The target is bacterial ribosomal RNA large subunit methyltransferase H.

Target sequence: MFQSLRIKLIVVGKTKTSYIQQGVDDFLERLSRYAQVEMTVVKPVVKHPEGQILTLEGENLLKKVAPDDYVVALDRKGRQFNSEQFSRFFVECMNKGRSHIAFIIGGQLGLAEDVQQKANMVLSLSAMTFTHDMSRLILLEQIYRAMTILHGEPYHR

Starting nanobody, numbered sequentially along its chain: QLQLVESGGGLVQAGGSMRLSCAASRNIGLYIMGWHRQAPGKQRELVAKIVAGYPSYADSVKGRFTISRDNTKNTVYLQMNSLKVEDTAVYYCAARPLNSQTLYWGQGTQVTVSS

In silico complex, binder last:
Amino acid sequence: MFQSLRIKLIVVGKTKTSYIQQGVDDFLERLSRYAQVEMTVVKPVVKHPEGQILTLEGENLLKKVAPDDYVVALDRKGRQFNSEQFSRFFVECMNKGRSHIAFIIGGQLGLAEDVQQKANMVLSLSAMTFTHDMSRLILLEQIYRAMTILHGEPYHR
Amino acid sequence: QLQLVESGGGLVQAGGSMRLSCAASRNIGLYIMGWHRQAPGKQRELVAKIVAGYPSYADSVKGRFTISRDNTKNTVYLQMNSLKVEDTAVYYCAARPLNSQTLYWGQGTQVTVSS
Repeated sequence: MFQSLRIKLIVVGKTKTSYIQQGVDDFLERLSRYAQVEMTVVKPVVKHPEGQILTLEGENLLKKVAPDDYVVALDRKGRQFNSEQFSRFFVECMNKGRSHIAFIIGGQLGLAEDVQQKANMVLSLSAMTFTHDMSRLILLEQIYRAMTILHGEPYHR
Repeated sequence: QLQLVESGGGLVQAGGSMRLSCAASRNIGLYIMGWHRQAPGKQRELVAKIVAGYPSYADSVKGRFTISRDNTKNTVYLQMNSLKVEDTAVYYCAARPLNSQTLYWGQGTQVTVSS
């Protein structure tokens, strides 16, 4: 009930683009004053038909979810927030005792529909499509922005 | 590290009001601050907490109690109105850093509500 916020990003494959990884590392560091934040990487599935890849990657992602995680799956068809609404999402989670939040980002082929159905919420960063590497960076930047709004610190205008 | 000192407790008649204060030894801006209470023979329970400027309350005190914080004074308050005999307890100030599971407690202050 009186617990600090813990945020986990569960992703498929290492971040391949160096400038994206640098940005990811920067926001992970900035977030460390507001929450315990980590990124968990599962291996991409290879040498299978695409439908089987989606299913197997989905299973591997879900294995990293803890029983008390509030699960947010990323998909462009999910619910969209503005920055103030995303900040309030974190406040609502903490008030309801949901101090462990897991964000799931699919691999190159996207995220299995079964994973989305098992999630507590499906979040859309945009109606536009981003690469899974870029989605990591954008999500972390948006989480940071939400924290600065929540705590009244300068960043969001 | 962080020290918390409660004040303001005492004896009050049912229906009365009382304000508790919790002075912190350092800046509390990046802490979750809260109040817990422990009645005789009961487990310690969360009464109210405040994250940044967003308070939250136990159902048993909603509408009667108000938590607030003054970061410039490193102080957290609990305004208790419409007090009931059931509110009799030792009240503890608590703090947790936003990024840690470490929990700091004050020594407690007795609140006794008489009928």

Everything said here about structures and binding comes from computed predictions, not from measurements.

## Candidate 1: Q101L

Q101L, in the nanobody's CDR3 loop, is predicted to weaken binding. The glutamine hydrogen-bonds to target Q36, which a leucine side chain cannot do. The edited binder has no reliable pose, so that explanation is tentative.

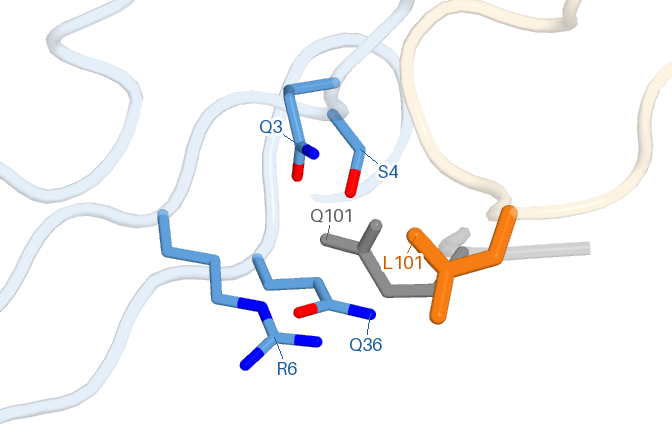
Q101L, with the old side chain gray, the new one orange, and target Q3, S4, R6 and Q36 blue. These views use one predicted model apiece and draw its polar contacts as dashes; the text counts only contacts that most of the models share.

## Candidate 2: S56R

The calculation disfavors S56R in CDR2. The serine only grazes target N95. A long, charged arginine may be hard to accommodate there, but the modelled complex is too uncertain to tell.

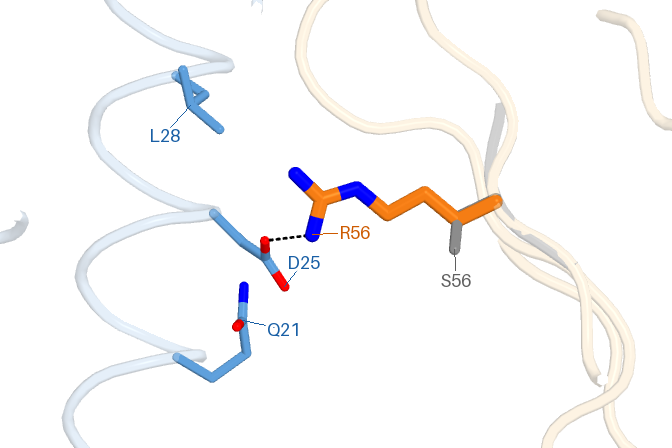
S56R with target Q21, D25 and L28, the old binder laid onto the new pose.

## Candidate 3: L98W

L98W in CDR3 is predicted to strengthen binding greatly, and becomes the running best. Leucine rests against target Y34 and H151. Tryptophan keeps those partners and also reaches target L5, M94 and L150, while its backbone hydrogen-bonds to that of L5. The broad ring seems to fill a largely hydrophobic patch that leucine only partly covers.

Elsewhere, binder L30, I32 and V51 gain packing, while binder A52 leaves target H151 and binder P97 loses its backbone hydrogen bond to target S4.

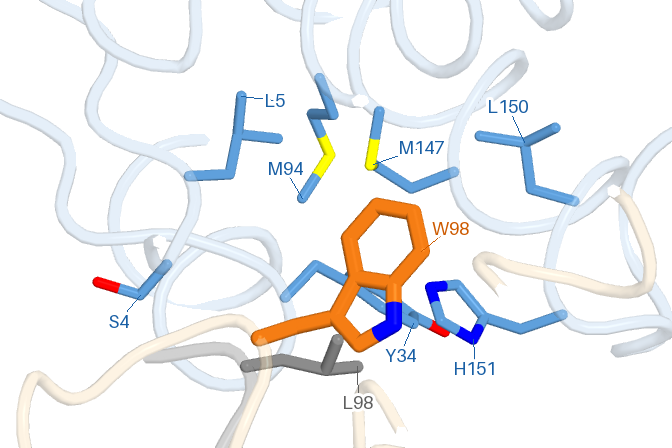
L98W among target L5, Y34, M94, L150 and H151.

## Candidate 4: A52V

With W98 carried forward, A52V in CDR2 is strongly disfavored by the calculation. Alanine sits against target L150, and the valine version cannot be placed with confidence. There may be little room for a branched side chain.

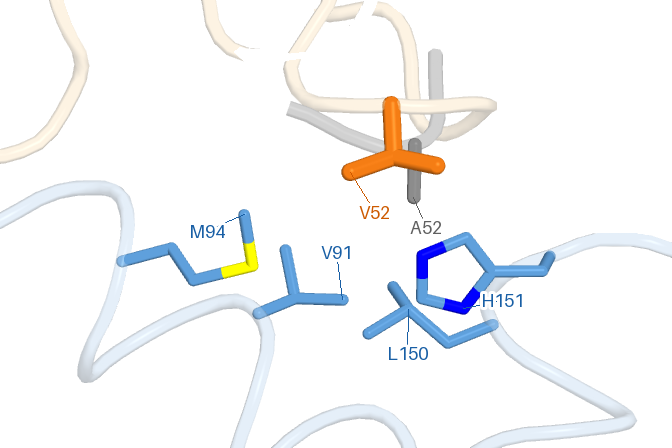
A52V near target V91, M94, L150 and H151.

## Candidate 5: Y54H

Much weaker binding is predicted for Y54H in CDR2. The tyrosine lies against target R88 and V91. Histidine's smaller, more polar ring may cover that surface poorly, though there is no dependable pose to check.

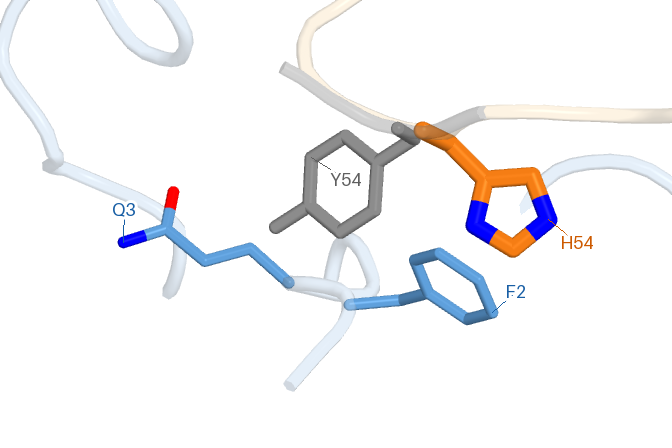
Y54H with target F2 and Q3, the old binder overlaid on the new pose.

## Candidate 6: S56N

S56N in CDR2 is disfavored by the calculation. Asparagine, like serine, only brushes target N95. Meanwhile binder I32 loses target M94, and binder V51 loses target V91 and M94, so the cost may lie in loosened hydrophobic packing nearby.

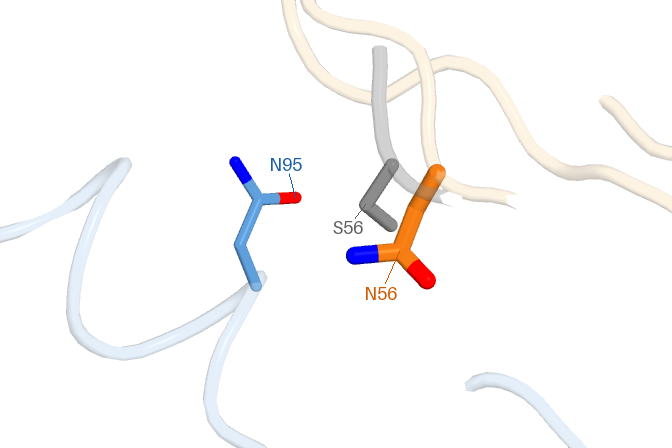
S56N beside target N95.

## Candidate 7: N99H

The CDR3 edit N99H is predicted to weaken binding sharply. Asparagine hydrogen-bonds to the target backbone at S32 and R33 and nestles against target R33 and A35. Histidine yields no trustworthy pose, perhaps because its ring cannot reproduce the compact amide's bonding geometry.

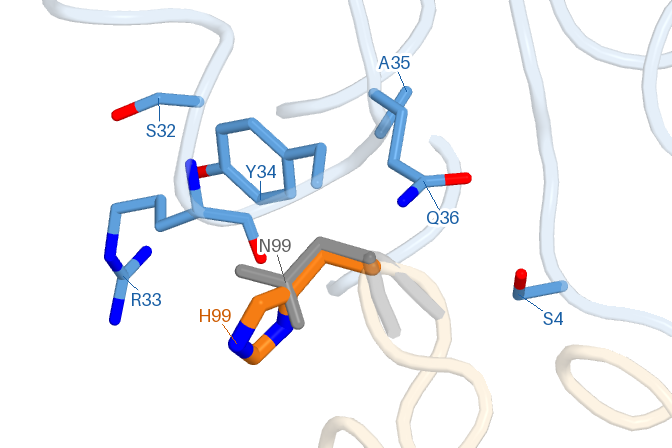
N99H with target S4 and the stretch from S32 to Q36.

## Candidate 8: R96W

The calculation disfavors R96W in CDR3. Arginine runs along target F2, Q3 and S4 and hydrogen-bonds to the F2 backbone, whereas tryptophan touches only F2. Binder H36 and L46 also lose their hold on target F2, suggesting that the rigid ring disturbs the packing around it.

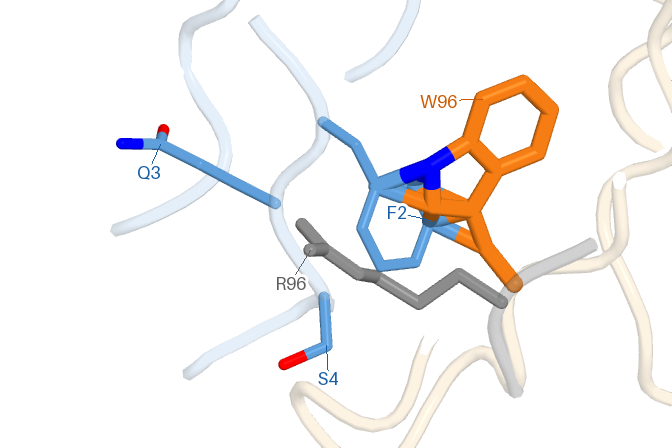
R96W alongside target F2, Q3 and S4.

## Candidate 9: N99P

N99P in CDR3 is predicted to weaken binding greatly. Proline lacks the amide that bonds to the target backbone at S32 and R33, and it constrains the loop. Either could matter, but the resulting pose is too uncertain to say.

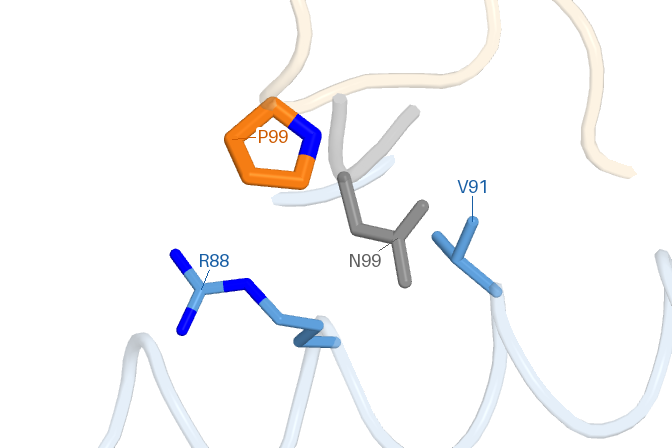
N99P with target R88 and V91, the old binder superimposed on the new pose.

## Candidate 10: V51I

Predicted binding is essentially unchanged by V51I in CDR2, so the running best keeps valine. Both side chains meet target V91 and M94, and the extra carbon finds no new partner. Binder K49 loses its bond to the target M94 backbone, at no evident net cost.

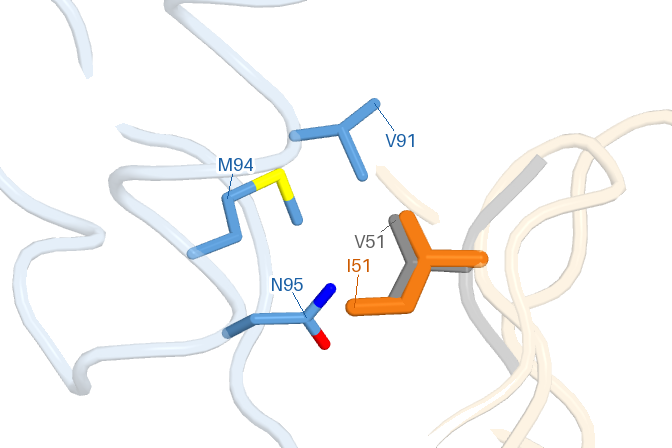
V51I near target V91, M94 and N95.

## Candidate 11: R96L

R96L in CDR3 is favored by the calculation and joins W98 in the running best. Leucine gives up the hydrogen bond to the target F2 backbone but still lies along target F2, Q3 and S4. No new contact explains the gain. One possibility is that leucine supplies similar packing without the cost of partly burying a flexible, charged side chain.

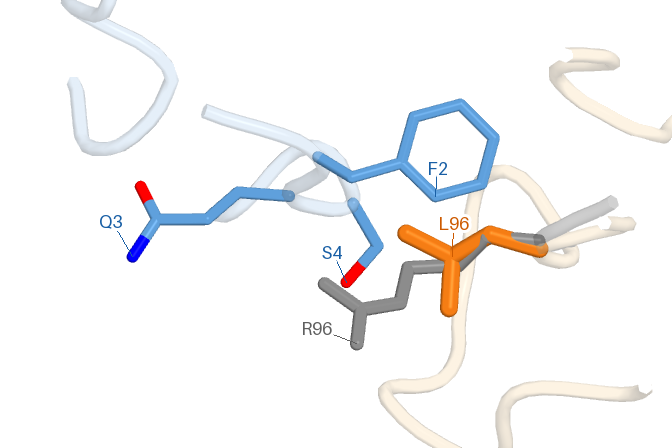
R96L beside target F2, Q3 and S4.

## Candidate 12: V51L

Stronger binding is predicted for V51L in CDR2, and the edit is carried forward. In the running best, valine contacts only target M94, while leucine also reaches target V91. Target N95 gains packing from binder K49 and a hydrogen bond from binder S56, although binder I32 and L46 each shed some packing.

Leucine branches farther from the backbone than valine or isoleucine, which may suit this surface. Isoleucine was tried before R96L, however, so that comparison is imperfect.

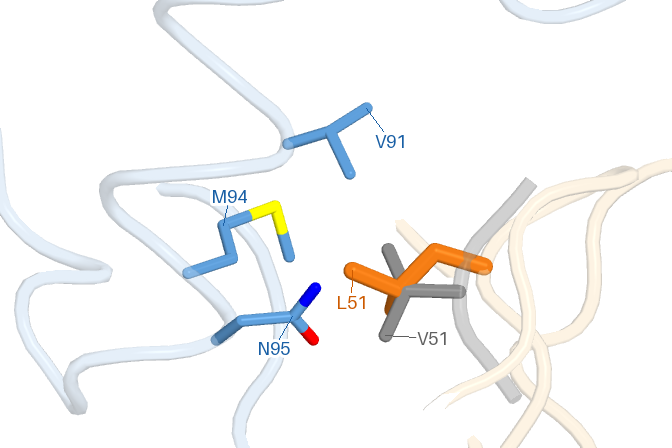
V51L with target V91, M94 and N95.

## Candidate 13: L96Q

The calculation strongly disfavors L96Q in CDR3. Glutamine keeps target F2 and Q3 and adds a hydrogen bond to the Q3 backbone, but loses target S4. Binder K49 also loses its bond to the target M1 backbone. Together with arginine and tryptophan, this suggests that a moderately sized nonpolar side chain matters more here than a hydrogen bond.

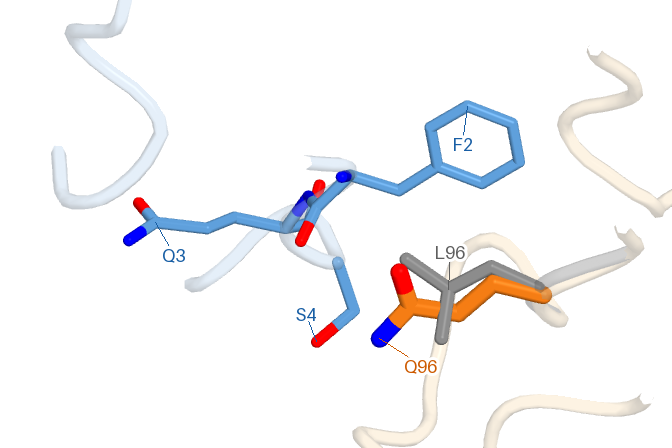
L96Q next to target F2, Q3 and S4.

## Candidate 14: A94F

A94F, at the base of the binder's CDR3, is predicted to weaken binding. Phenylalanine contacts target F2 as alanine does, but binder K49 loses its bonds to the target backbone at M1 and M94. The added bulk may nudge the target out of position.

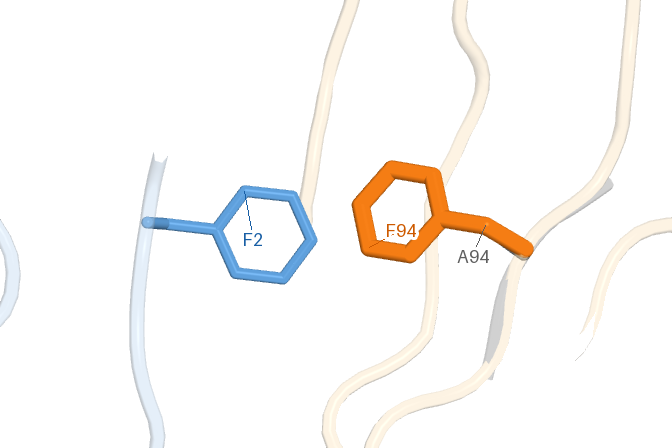
A94F beside target F2.

## Candidate 15: A95Y

A95Y in CDR3 is heavily disfavored by the calculation. Alanine makes only glancing contact with target F2, and tyrosine leaves the complex without a convincing pose. A large ring may disrupt the base of the loop, though the contacts do not establish this.

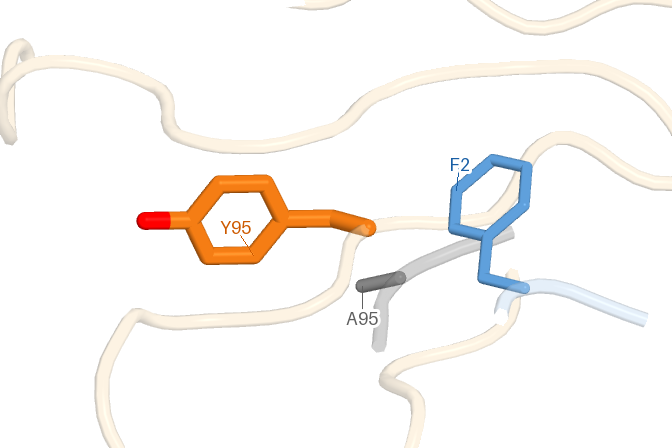
A95Y near target F2.

## Candidate 16: S100L

S100L in CDR3 leaves predicted binding about the same and is not kept. Both residues hydrogen-bond to target S4 through their own backbone, which probably explains the tolerance. Contacts gained by binder L46, P97 and Q101 bring no clear advantage.

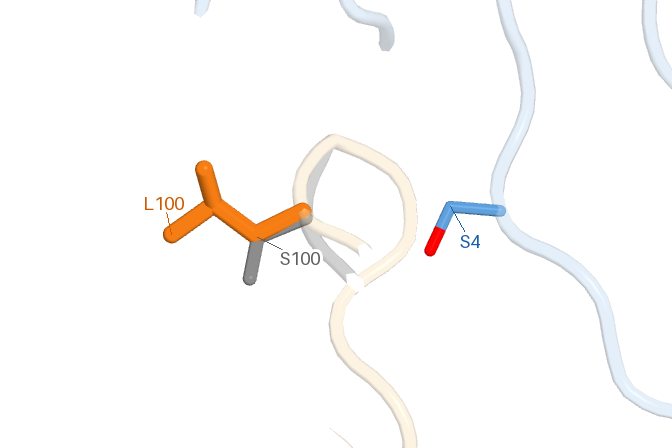
S100L beside target S4.

## Candidate 17: S56R

Tried on the current running best, S56R in CDR2 is predicted to weaken binding. Serine now hydrogen-bonds to target N95, and arginine instead leans on that residue and bonds to its backbone. However, binder K49 loses target M94 and N95, and binder L51 loses target V91. As with asparagine, the larger residue appears to unsettle its neighbors.

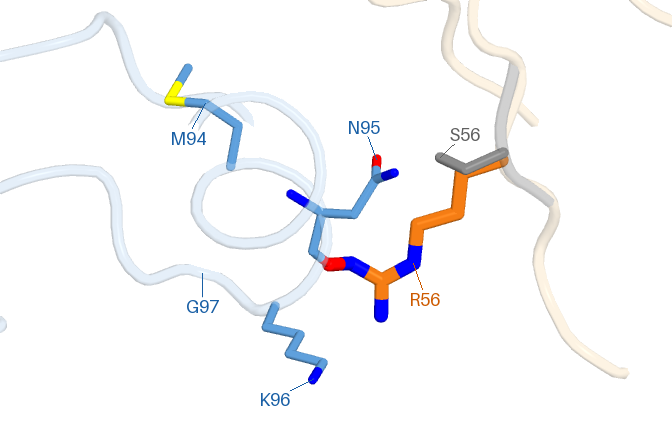
S56R with target M94, N95, K96 and G97.

## Candidate 18: W98L

The calculation disfavors W98L, which restores the starting residue in CDR3. Leucine retains target Y34 and H151 but gives up target L5, M94 and L150, along with the backbone bond to L5. This supports the idea that the patch needs tryptophan's breadth.

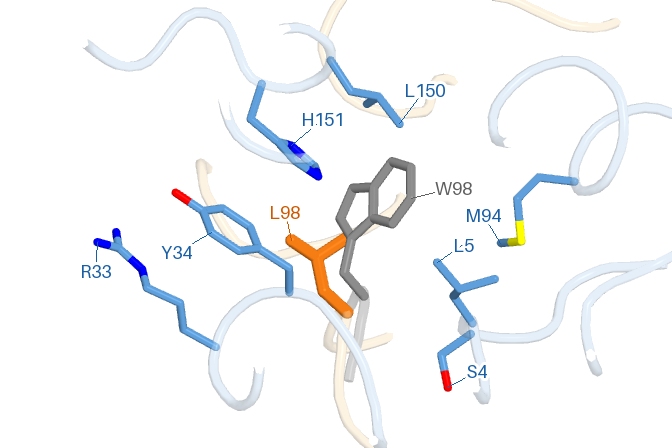
W98L among target L5, Y34, M94, L150 and H151.

## What this target wants

The best design overall carries V51L, R96L and L98W. It has a confidently modelled interface and is predicted to bind far more strongly than the start.

Final sequence: QLQLVESGGGLVQAGGSMRLSCAASRNIGLYIMGWHRQAPGKQRELVAKILAGYPSYADSVKGRFTISRDNTKNTVYLQMNSLKVEDTAVYYCAALPWNSQTLYWGQGTQVTVSS

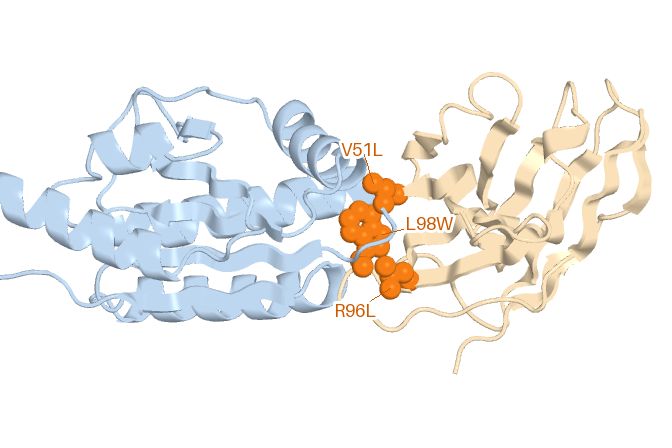
The final complex, with the target pale blue, the binder pale orange and the side chains that differ from the start as orange spheres.

The predictions favor hydrophobic side chains sized to their sites. At binder position 98, that means a broad tryptophan spanning target L5, Y34, M94, L150 and H151. Leucine is preferred at binder 96, along target F2 to S4, and at binder 51, against the target helix bearing V91 and M94. Binder Y54 covers R88 and V91 on that helix, while binder I32, H36, A94 and L103 gather around target F2.

The predictions also favor keeping the binder's polar contacts: N99 to the target S32 backbone, Q101 to target S4 and a small S56 to target N95. Binder K49 is never edited, but several disfavored candidates lose its bonds to the target backbone at M1 or M94.

They argue against extra bulk at binder 52, 56, 94 and 95, a polar or very large residue at 96, histidine at 54, and histidine or proline at 99. A new hydrogen bond is not enough to earn a favorable prediction when the surrounding packing suffers.